# Substitutions in an antibody Fv against a YheU family protein

The target was a YheU family protein from Planctomycetota.

Target sequence: MKIPHTQVSAEALRAIVEEFVTRDGTDYTHVAQRISDVYGLLKTGDAELHFDAETNSCNIVMRST

Starting Fv, with heavy (HC) and light (LC) chains each numbered sequentially: VH: EVKLVESGGDLVKPGGSLKLSCAASGFTFSSYLMSWVRQTPDKRLEWVATINRDGSNTYYPDSVKGRFTISRDNAKNTLYLQMSSLKSEDTAMYYCARDAKGKAFVYAYWGQGTTVTVSS VL: DIELTQSPSSLTVTAGEKVTMSCKSSQSLYDEVIRKNELTWYQQKPGQPPKLLIYWASNRHSGVPDRFTGSGSGRDFTLTISSVQAEDLAVYYCQNDETLPITFGAGTKLELK

The two are predicted to dock like this:
């Protein structure tokens, strides 16, 4: 199921985006910039939130054309 | 056996407040998204609210956003709906619903409902 | 918001007849991530809550008789009852579960002669 990012509280959206940018654990040096970039992608519609029923969590998915 | 039992429905005046409860049994309550869905007198179904497993995320349609608050107490296996600023269009049978396992927003189990009437 | 249009609003049929009802969505319900059409059907008998019938447009929920068939994709969906039984007297609702807000069709009422 697709979750519009506007249907999620600011606090919850931040937690989803923070998990996304840090999940691989390979580079924390630019976390603030990566968070800002993901917010930009959600705003333009180039990324979206998708609820994964298997993990019961929201994932950020890059939108394909 | 999965059971959902709603309570707290009543007759209230416009602008009033009411808190609904849903007692859950027969499954691990904390493992499921829970929802409120209402059925108006004309038999239309309307989604009202959804809460995730630990209560950290809640979702509402614009028609109730800011007036209704869904919450859960996983220690008591109970789902709640706090309603305020009630309007006549909130008159409905209110159902507690649980998702199908592995399928968000597919309502596999429903309670029998509790009736809310908003009338002057 | 996704609007679901169900037709007809009501049907009257004889037991044993085949019944077909339609649910049309204002937007595609195909989810490209899970590769499923996120359209759900419910049955509601008089005086009872809704009961899950079909999920992902065509998958019968556990315990649902195989005379119930869901079909369609994208924006156009069909529920078919191959041989209507007396216990099938109900209102049938379709639901969007592709995106928020969750929305339902107005229902198709099935009556027996």
């Amino acid at each position: 199921m697709k979750i519009p990012h506007t249907q999620v509280s600011a606090e919850a959206l931040r937690a989803i985006v923070e998990e996304f940018v840090t999940r691989d654990g390979t580079d924390y040096t630019h976390v603030a910039q990566r968070i800002s970039d993901v917010y930009g992608l959600l705003k333009t519609g180039d990324a979206e939130l998708h609820f994964d029923a298997e993990t019961n969590s929201c994932n950020i998915v890059m939108r394909s054309t | 056996e999965v059971k959902l039992v709603e309570s707290g429905g009543d007759l209230v005046k416009p602008g009033g407040s009411l808190k609904l409860s849903c007692a859950a049994s027969g499954f691990t309550f904390s493992s499921y998204l829970m929802s409120w869905v209402r059925q108006t007198p004309d038999k239309r179904l309307e989604w009202v609210a959804t809460i995730n497993r630990d209560g950290s995320n809640t979702y509402y349609p614009d028609s109730v956003k800011g007036r209704f608050t869904i919450s859960r107490d996983n220690a008591k296996n109970t789902l709640y709906l706090q309603m305020s600023s009630l309007k006549s269009e909130d008159t409905a049978m209110y159902y507690c619903a649980r998702d199908a396992k592995g399928k968000a927003f597919v309502y596999a189990y429903w309670g029998q409902g509790t009736t809310v009437t908003v009338s002057s | 918001d996704i609007e679901l249009t169900q037709s007809p609003s009501s049907l009257t049929v004889t037991a044993g007849e085949k019944v077909t009802m339609s649910c049309k969505s204002s937007q595609s319900l195909y989810d490209e991530v899970i590769r499923k059409n996120e359209l759900t059907w419910y049955q509601q008998k008089p005086g009872q809550p809704p009961k899950l019938l079909i999920y992902w447009a065509s998958n019968r929920h556990s315990g649902v008789p195989d005379r119930f068939t869901g079909s369609g994709s994208g924006r156009d969906f069909t529920l078919t009852i191959s041989s209507v039984q007396a216990e099938d007297l109900a209102v049938y609702y379709c639901q969007n579960d592709e995106t928020l807000p969750i929305t339902f069709g107005a229902g198709t009422k099935l009556e027996l002669k």

All structures and binding effects here are model predictions, and experiments might show otherwise.

1. HC L33F/K103M/F105Y likely made a poorer binder than the starting design, which remained the working design. The substitutions enlarged a side chain in CDR-H1, and removed a charge and added a hydroxyl in CDR-H3. Neither antibody could be placed reliably on the target, so contacts offered no explanation.

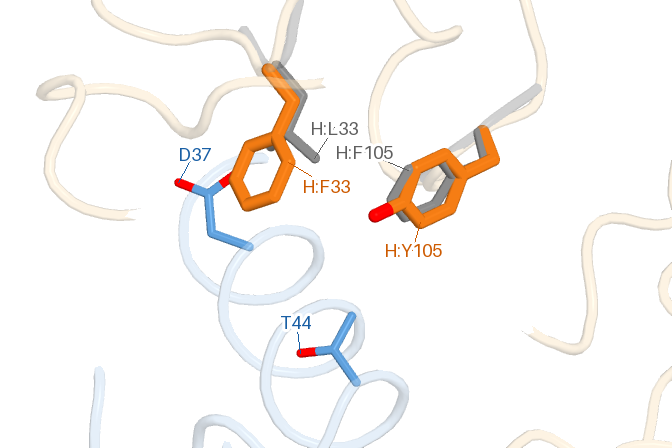
HC L33F and F105Y near target Asp37 and Thr44, with the old binder laid onto the new pose (old side chains gray, new ones orange, target residues blue). These views use one predicted model apiece and draw its polar contacts as dashes; the text follows the consensus of the predictions, so the two can differ.

2. Predicted binding after HC R53N/F105N was about unchanged. A small, neutral amide replaced both a charged CDR-H2 residue and an aromatic CDR-H3 residue. The binding mode stayed uncertain, and the starting design was kept.

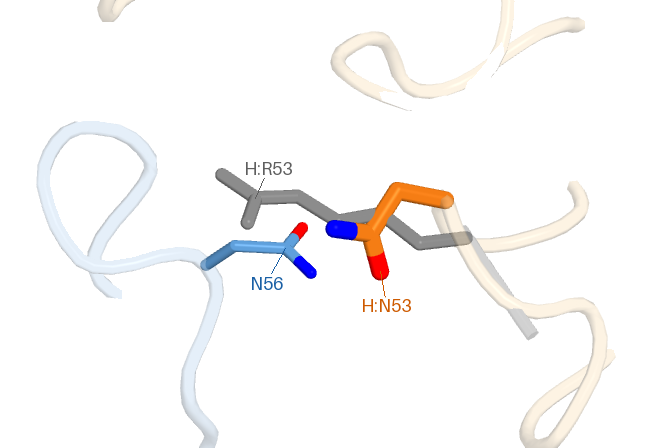
HC R53N with target Asn56.

3. Computed affinity following HC L33D/F105Y turned out lower. This mutant put an acid in CDR-H1 and again tried tyrosine in CDR-H3. With no dependable pose, the decline could not be traced to either substitution, and both were dropped.

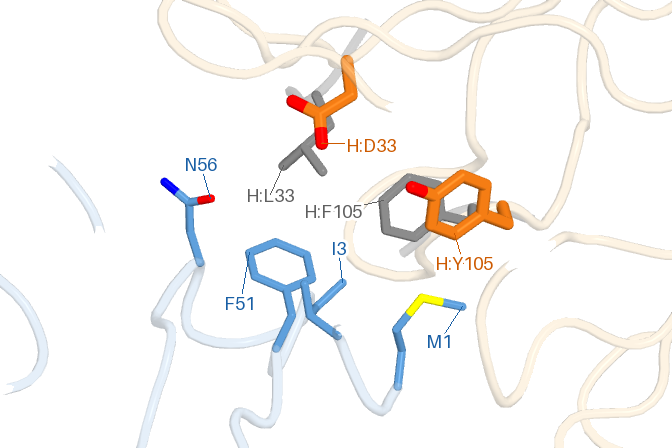
HC L33D and F105Y with target Met1, Ile3, Phe51 and Asn56.

4. HC L33K with LC T99R/L100N likely gave a weaker binder than the working design. Positive charge entered CDR-H1 and CDR-L3, and two leucines were lost. The model still found no clear placement, leaving the cause unknown and the starting design in place.

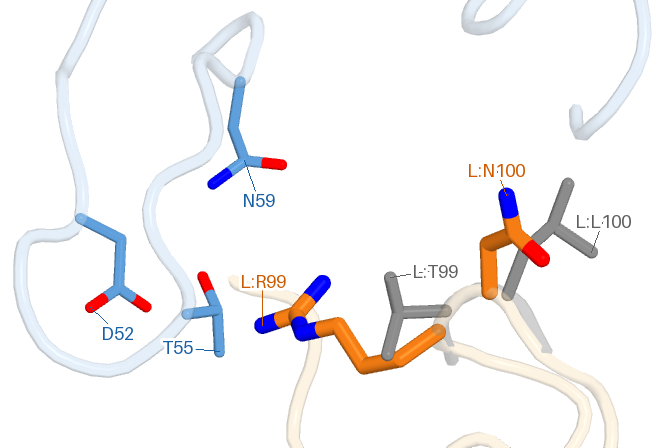
LC T99R and L100N near target Asp52, Thr55 and Asn59, with the old binder laid onto the new pose.

5. Modelled binding after HC R53D/A104P improved greatly, and a defined pose emerged. HC Asp53, in CDR-H2, lay against target Asn56 and hydrogen-bonded to it, while HC Pro104, in CDR-H3, rested on target Phe51 and Ala53. A carboxylate is a good acceptor for an amide, and proline offers a nonpolar ring while stiffening its loop. Either or both may have settled the pose. This mutant became the working design.

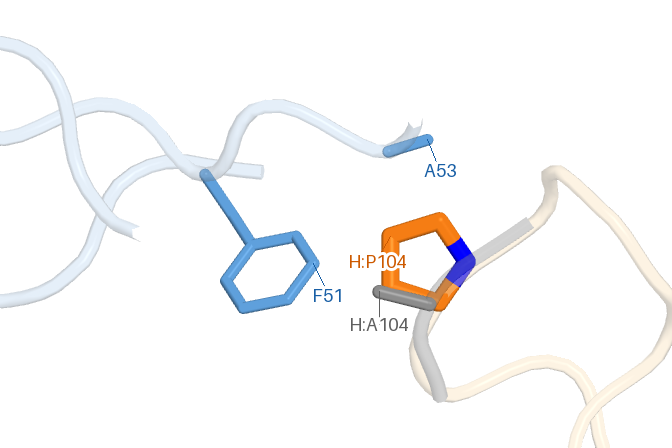
HC A104P with target Phe51 and Ala53.

6. Predicted affinity following HC N57L/Y59L with LC E98Q turned out much higher. In CDR-H2, Asn57 had only grazed target Ala12, whereas Leu57 nestled against target Val8 and Phe51. HC position 59 shifted its contact from target Val8 to Ile3, and HC Asn52 gained a hydrogen bond to the backbone of target Asn56. In CDR-L3, Gln98 lost the salt bridge and packing that glutamate had made with target Lys2, but kept the backbone hydrogen bond. Better coverage of the nonpolar patch plausibly outweighed that loss. All three substitutions were carried forward.

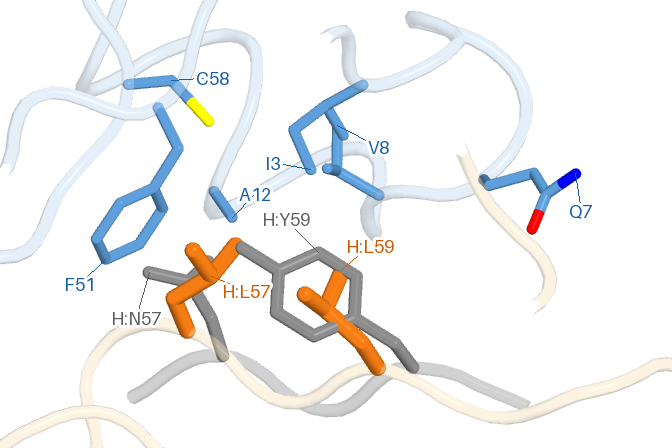
HC N57L and Y59L with target Ile3, Val8, Ala12 and Phe51.

7. HC L57S with LC T99I/L100F likely produced a far poorer binder. The antibody adopted a different pose, with HC Ser57 meeting target Met1 instead of Val8 and Phe51. LC position 99 moved from target Lys2 to Asn56, and LC position 100 left target Met1, Ile3 and Pro4 for Phe51, Ala53 and Asn56. Losing the HC leucine may have removed an anchor, but the rearrangement obscured individual effects. The working design was retained.

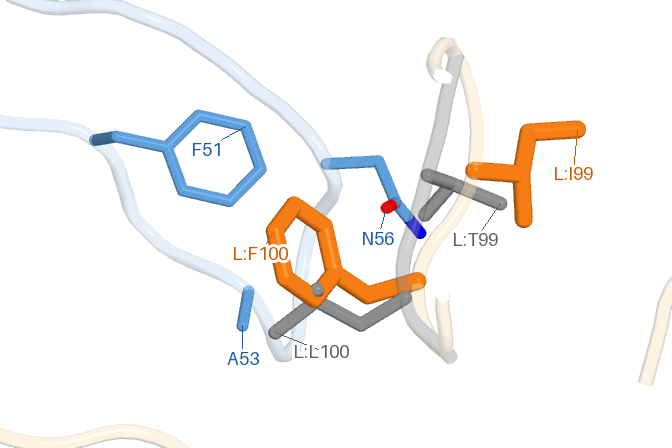
LC T99I and L100F near target Phe51, Ala53 and Asn56, with the old binder laid onto the new pose.

8. Computed binding after LC D97E/L100F improved. LC Glu97 only brushed target Met1, as aspartate had. LC Phe100 gave up leucine's contact with target Met1, kept Ile3 and Pro4, reached Gln7 and formed a backbone hydrogen bond with Lys2. Meanwhile LC Asp31, Glu38 and Thr99 lost hydrogen bonds to the target's N-terminal backbone. The ring's broader reach is the likelier source of the gain, though it was not tested alone. This mutant became the working design.

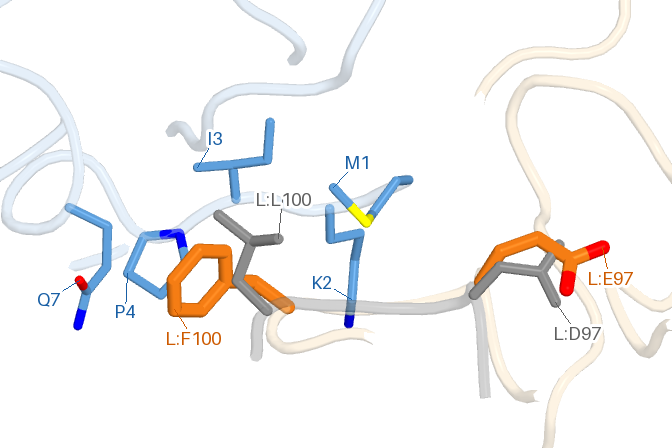
LC D97E and L100F with target Met1, Lys2, Ile3, Pro4 and Gln7.

9. Modelled affinity following HC N52D/L59F turned out much lower. HC Asp52 lost asparagine's hydrogen bond to the backbone of target Asn56, perhaps because a carboxylate cannot act as a donor. HC Phe59 reached target Gln7 as well as Ile3, but HC Leu57 came away from target Val8 and Phe51, and HC Asp53 no longer lay against Asn56. The LC hydrogen bonds lost in mutant 8 returned, yet apparently could not offset a loosened CDR-H2. Neither substitution was kept.

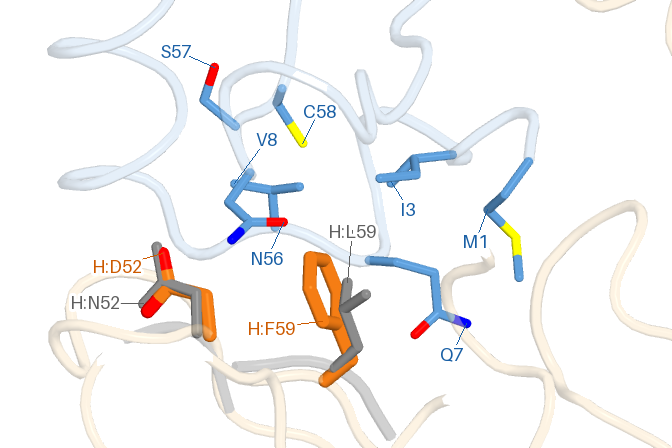
HC N52D and L59F with target Ile3, Gln7, Val8 and Asn56.

10. LC D31Y/E97R likely made a much weaker binder. In CDR-L1, Tyr31 preserved aspartate's interactions with target His50 and added packing and a backbone-directed hydrogen bond at target Met1. However, LC Val33 lost touch with target His50 and Val61. LC Arg97 stayed peripheral, like glutamate. The bulky ring may have displaced its neighbor, or removing two acids may have been costly near target Lys2. The working design stood.

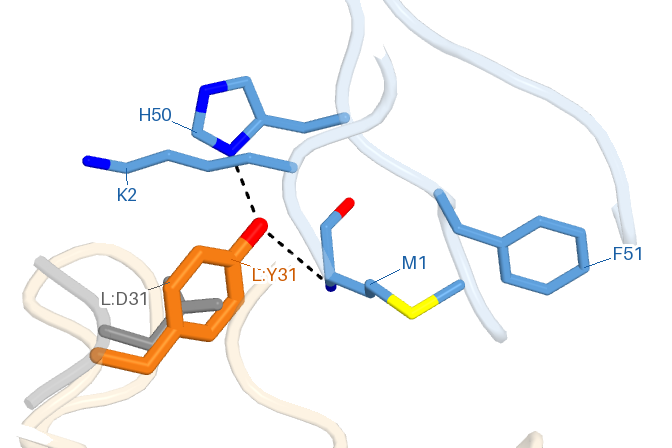
LC D31Y with target Met1, Lys2, His50 and Phe51.

11. Predicted binding after HC F105V with LC T99Q was sharply reduced. HC Phe105 had spanned target Met1 and Phe51, but valine reached only Met1. LC Gln99 sat more closely against target Lys2 than threonine had. HC Leu33 lost contact with target Asn56, and HC Asp53 now bonded to that residue through backbone instead. Shrinking the side chain probably left target Phe51 less well covered in this pose, and the mutant was set aside.

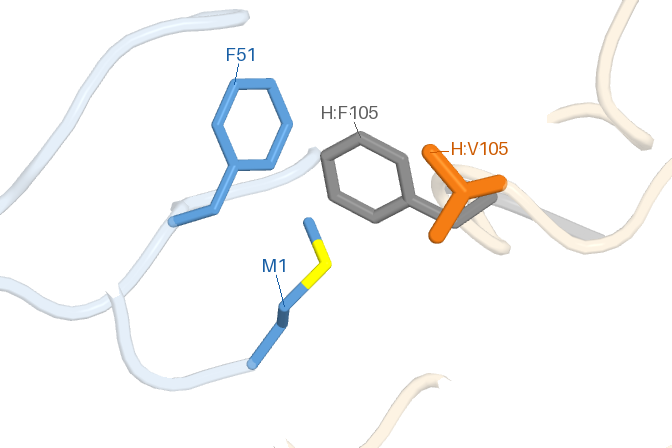
HC F105V with target Met1 and Phe51.

12. Computed affinity following HC S31D/L57E/L59I turned out far lower, and the pose became unreliable. HC Ser31 had been marginal, at the edge of target Asn56, whereas the two leucines had covered target Ile3, Val8 and Phe51. Placing glutamate on that nonpolar patch is a plausible cause, since burying an unpaired charge is costly, but the other substitutions may have contributed. None was retained.

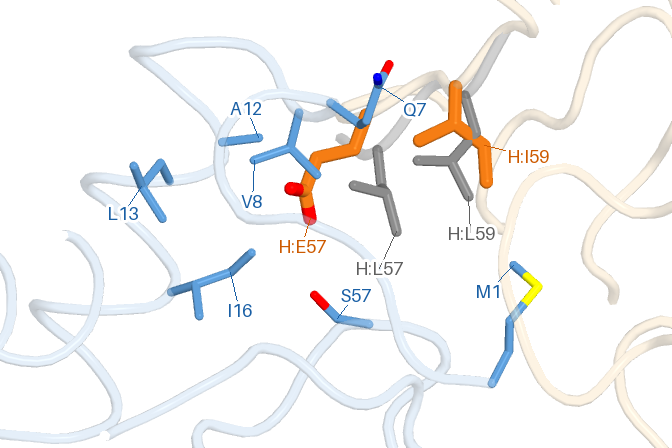
HC L57E and L59I near target Gln7, Val8 and Ala12, with the mutant laid onto the earlier design's pose.

13. HC L57I/L59F with LC E38P likely yielded a far poorer binder. HC Ile57 only skimmed target Val8 and Cys58, losing leucine's contact with Phe51, while HC Phe59 spread over target Ile3, Gln7 and Val8. LC Pro38, in CDR-L1, lost glutamate's faint contact with target Met1, and the hydrogen bond from HC Lys65 to target Gln7 disappeared. As in mutant 9, Phe59 accompanied poorer packing at HC position 57, suggesting crowding. The working design was unchanged.

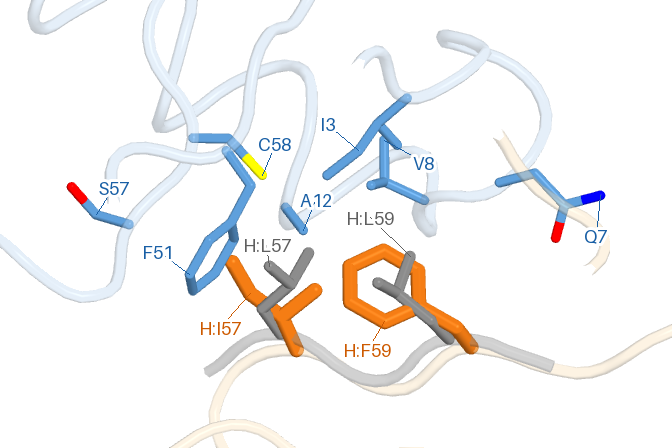
HC L57I and L59F with target Ile3, Gln7, Val8, Phe51 and Cys58.

14. Modelled binding after HC P104R with LC F100L fell steeply. HC Arg104 kept proline's contacts with target Phe51 and Ala53, adding hydrogen bonds to Asn56 and the Ala53 backbone. LC Leu100 regained target Met1 but lost Gln7 and the backbone bond to Lys2, while the LC hydrogen bonds lost in mutant 8 reappeared. Proline's rigidity and phenylalanine's fit may have mattered more than the added bonds, and both residues stayed.

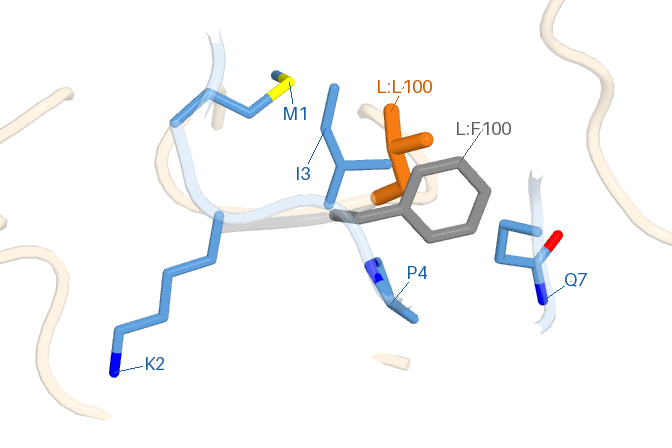
LC F100L with target Met1, Lys2, Ile3, Pro4 and Gln7.

15. Predicted affinity following HC L33K/S56R turned out about the same. HC Lys33 kept leucine's contact with target Phe51, presumably through its aliphatic stem, but lost Asn56. HC Arg56, like serine, hardly met target Ala12. HC Asp53 switched to a backbone hydrogen bond with target Asn56, and LC Phe100 gained contact with target Met1. The pair seemed tolerated, but brought no advantage and was not adopted.

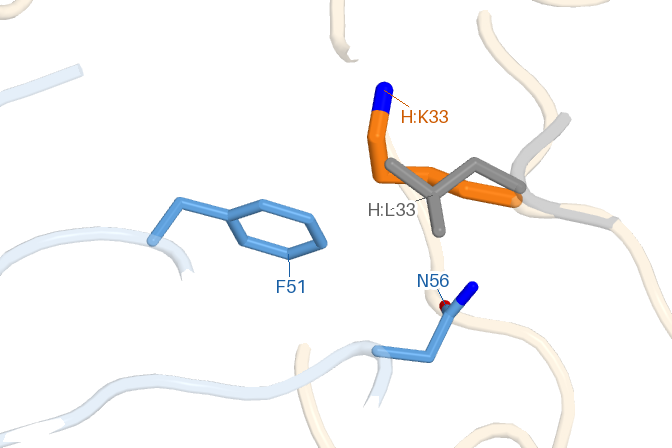
HC L33K with target Phe51 and Asn56.

16. LC I34Q/F100N likely made a much poorer binder. LC Gln34, in CDR-L1, lost isoleucine's slight contact with target His50. LC Asn100 kept target Ile3 and the backbone bond to Lys2 and picked up Met1, but no longer reached Pro4 or Gln7. HC Leu57 slid from target Val8 toward Cys58, and the hydrogen bonds from HC Lys65 to target Gln7 and from LC Asp31 to target His50 were lost. The backbone bond apparently could not compensate for the missing ring, and the mutant was discarded.

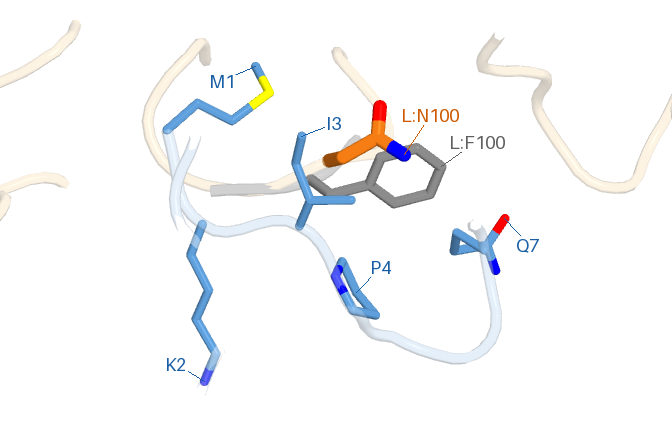
LC F100N with target Met1, Lys2, Ile3, Pro4 and Gln7.

The best design overall was mutant 8, carrying HC R53D/N57L/Y59L/A104P and LC D97E/E98Q/L100F. It had a confidently modelled interface and was predicted to bind far better than the starting design.

Final sequence: VH: EVKLVESGGDLVKPGGSLKLSCAASGFTFSSYLMSWVRQTPDKRLEWVATINDDGSLTLYPDSVKGRFTISRDNAKNTLYLQMSSLKSEDTAMYYCARDAKGKPFVYAYWGQGTTVTVSS VL: DIELTQSPSSLTVTAGEKVTMSCKSSQSLYDEVIRKNELTWYQQKPGQPPKLLIYWASNRHSGVPDRFTGSGSGRDFTLTISSVQAEDLAVYYCQNEQTFPITFGAGTKLELK

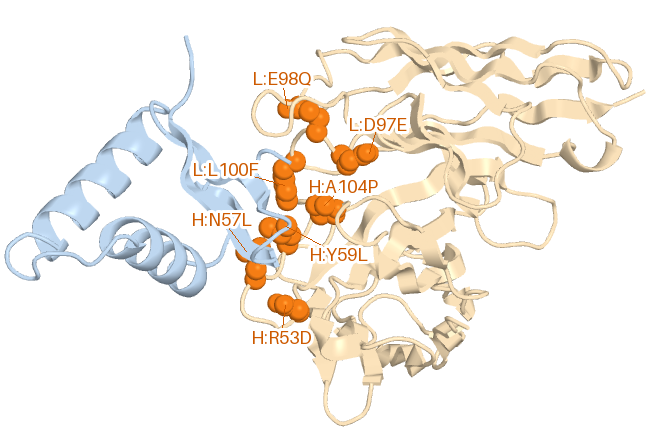
The whole final complex, with the target pale blue, the binder pale orange and side chains that differ from the start as orange spheres.

For this target, the predictions favored nonpolar coverage of Phe51 and the N-terminal segment, bordered by hydrogen bonds. HC Leu33, Leu57, Pro104 and Phe105 surrounded target Phe51. The preferred side chains were leucines at HC 57 and 59 for target Val8 and Ile3, a rigid proline at HC 104, and aromatic rings at HC 105 and LC 100, the latter spanning target Ile3, Pro4 and Gln7. On the polar side, HC Asn52 and Asp53 held target Asn56, HC Lys65 in the framework met target Gln7, LC Asp31 and Val33 engaged target His50, and the CDR-L3 backbone paired with that of target Lys2.

The predictions argued against polar or β-branched residues at HC 57, phenylalanine at HC 59, an acid at HC 52, and smaller side chains at HC 105 or LC 100, although each was tested only alongside other substitutions. Extra hydrogen bonds to the target's N-terminal backbone were not worth trading for the nonpolar fit.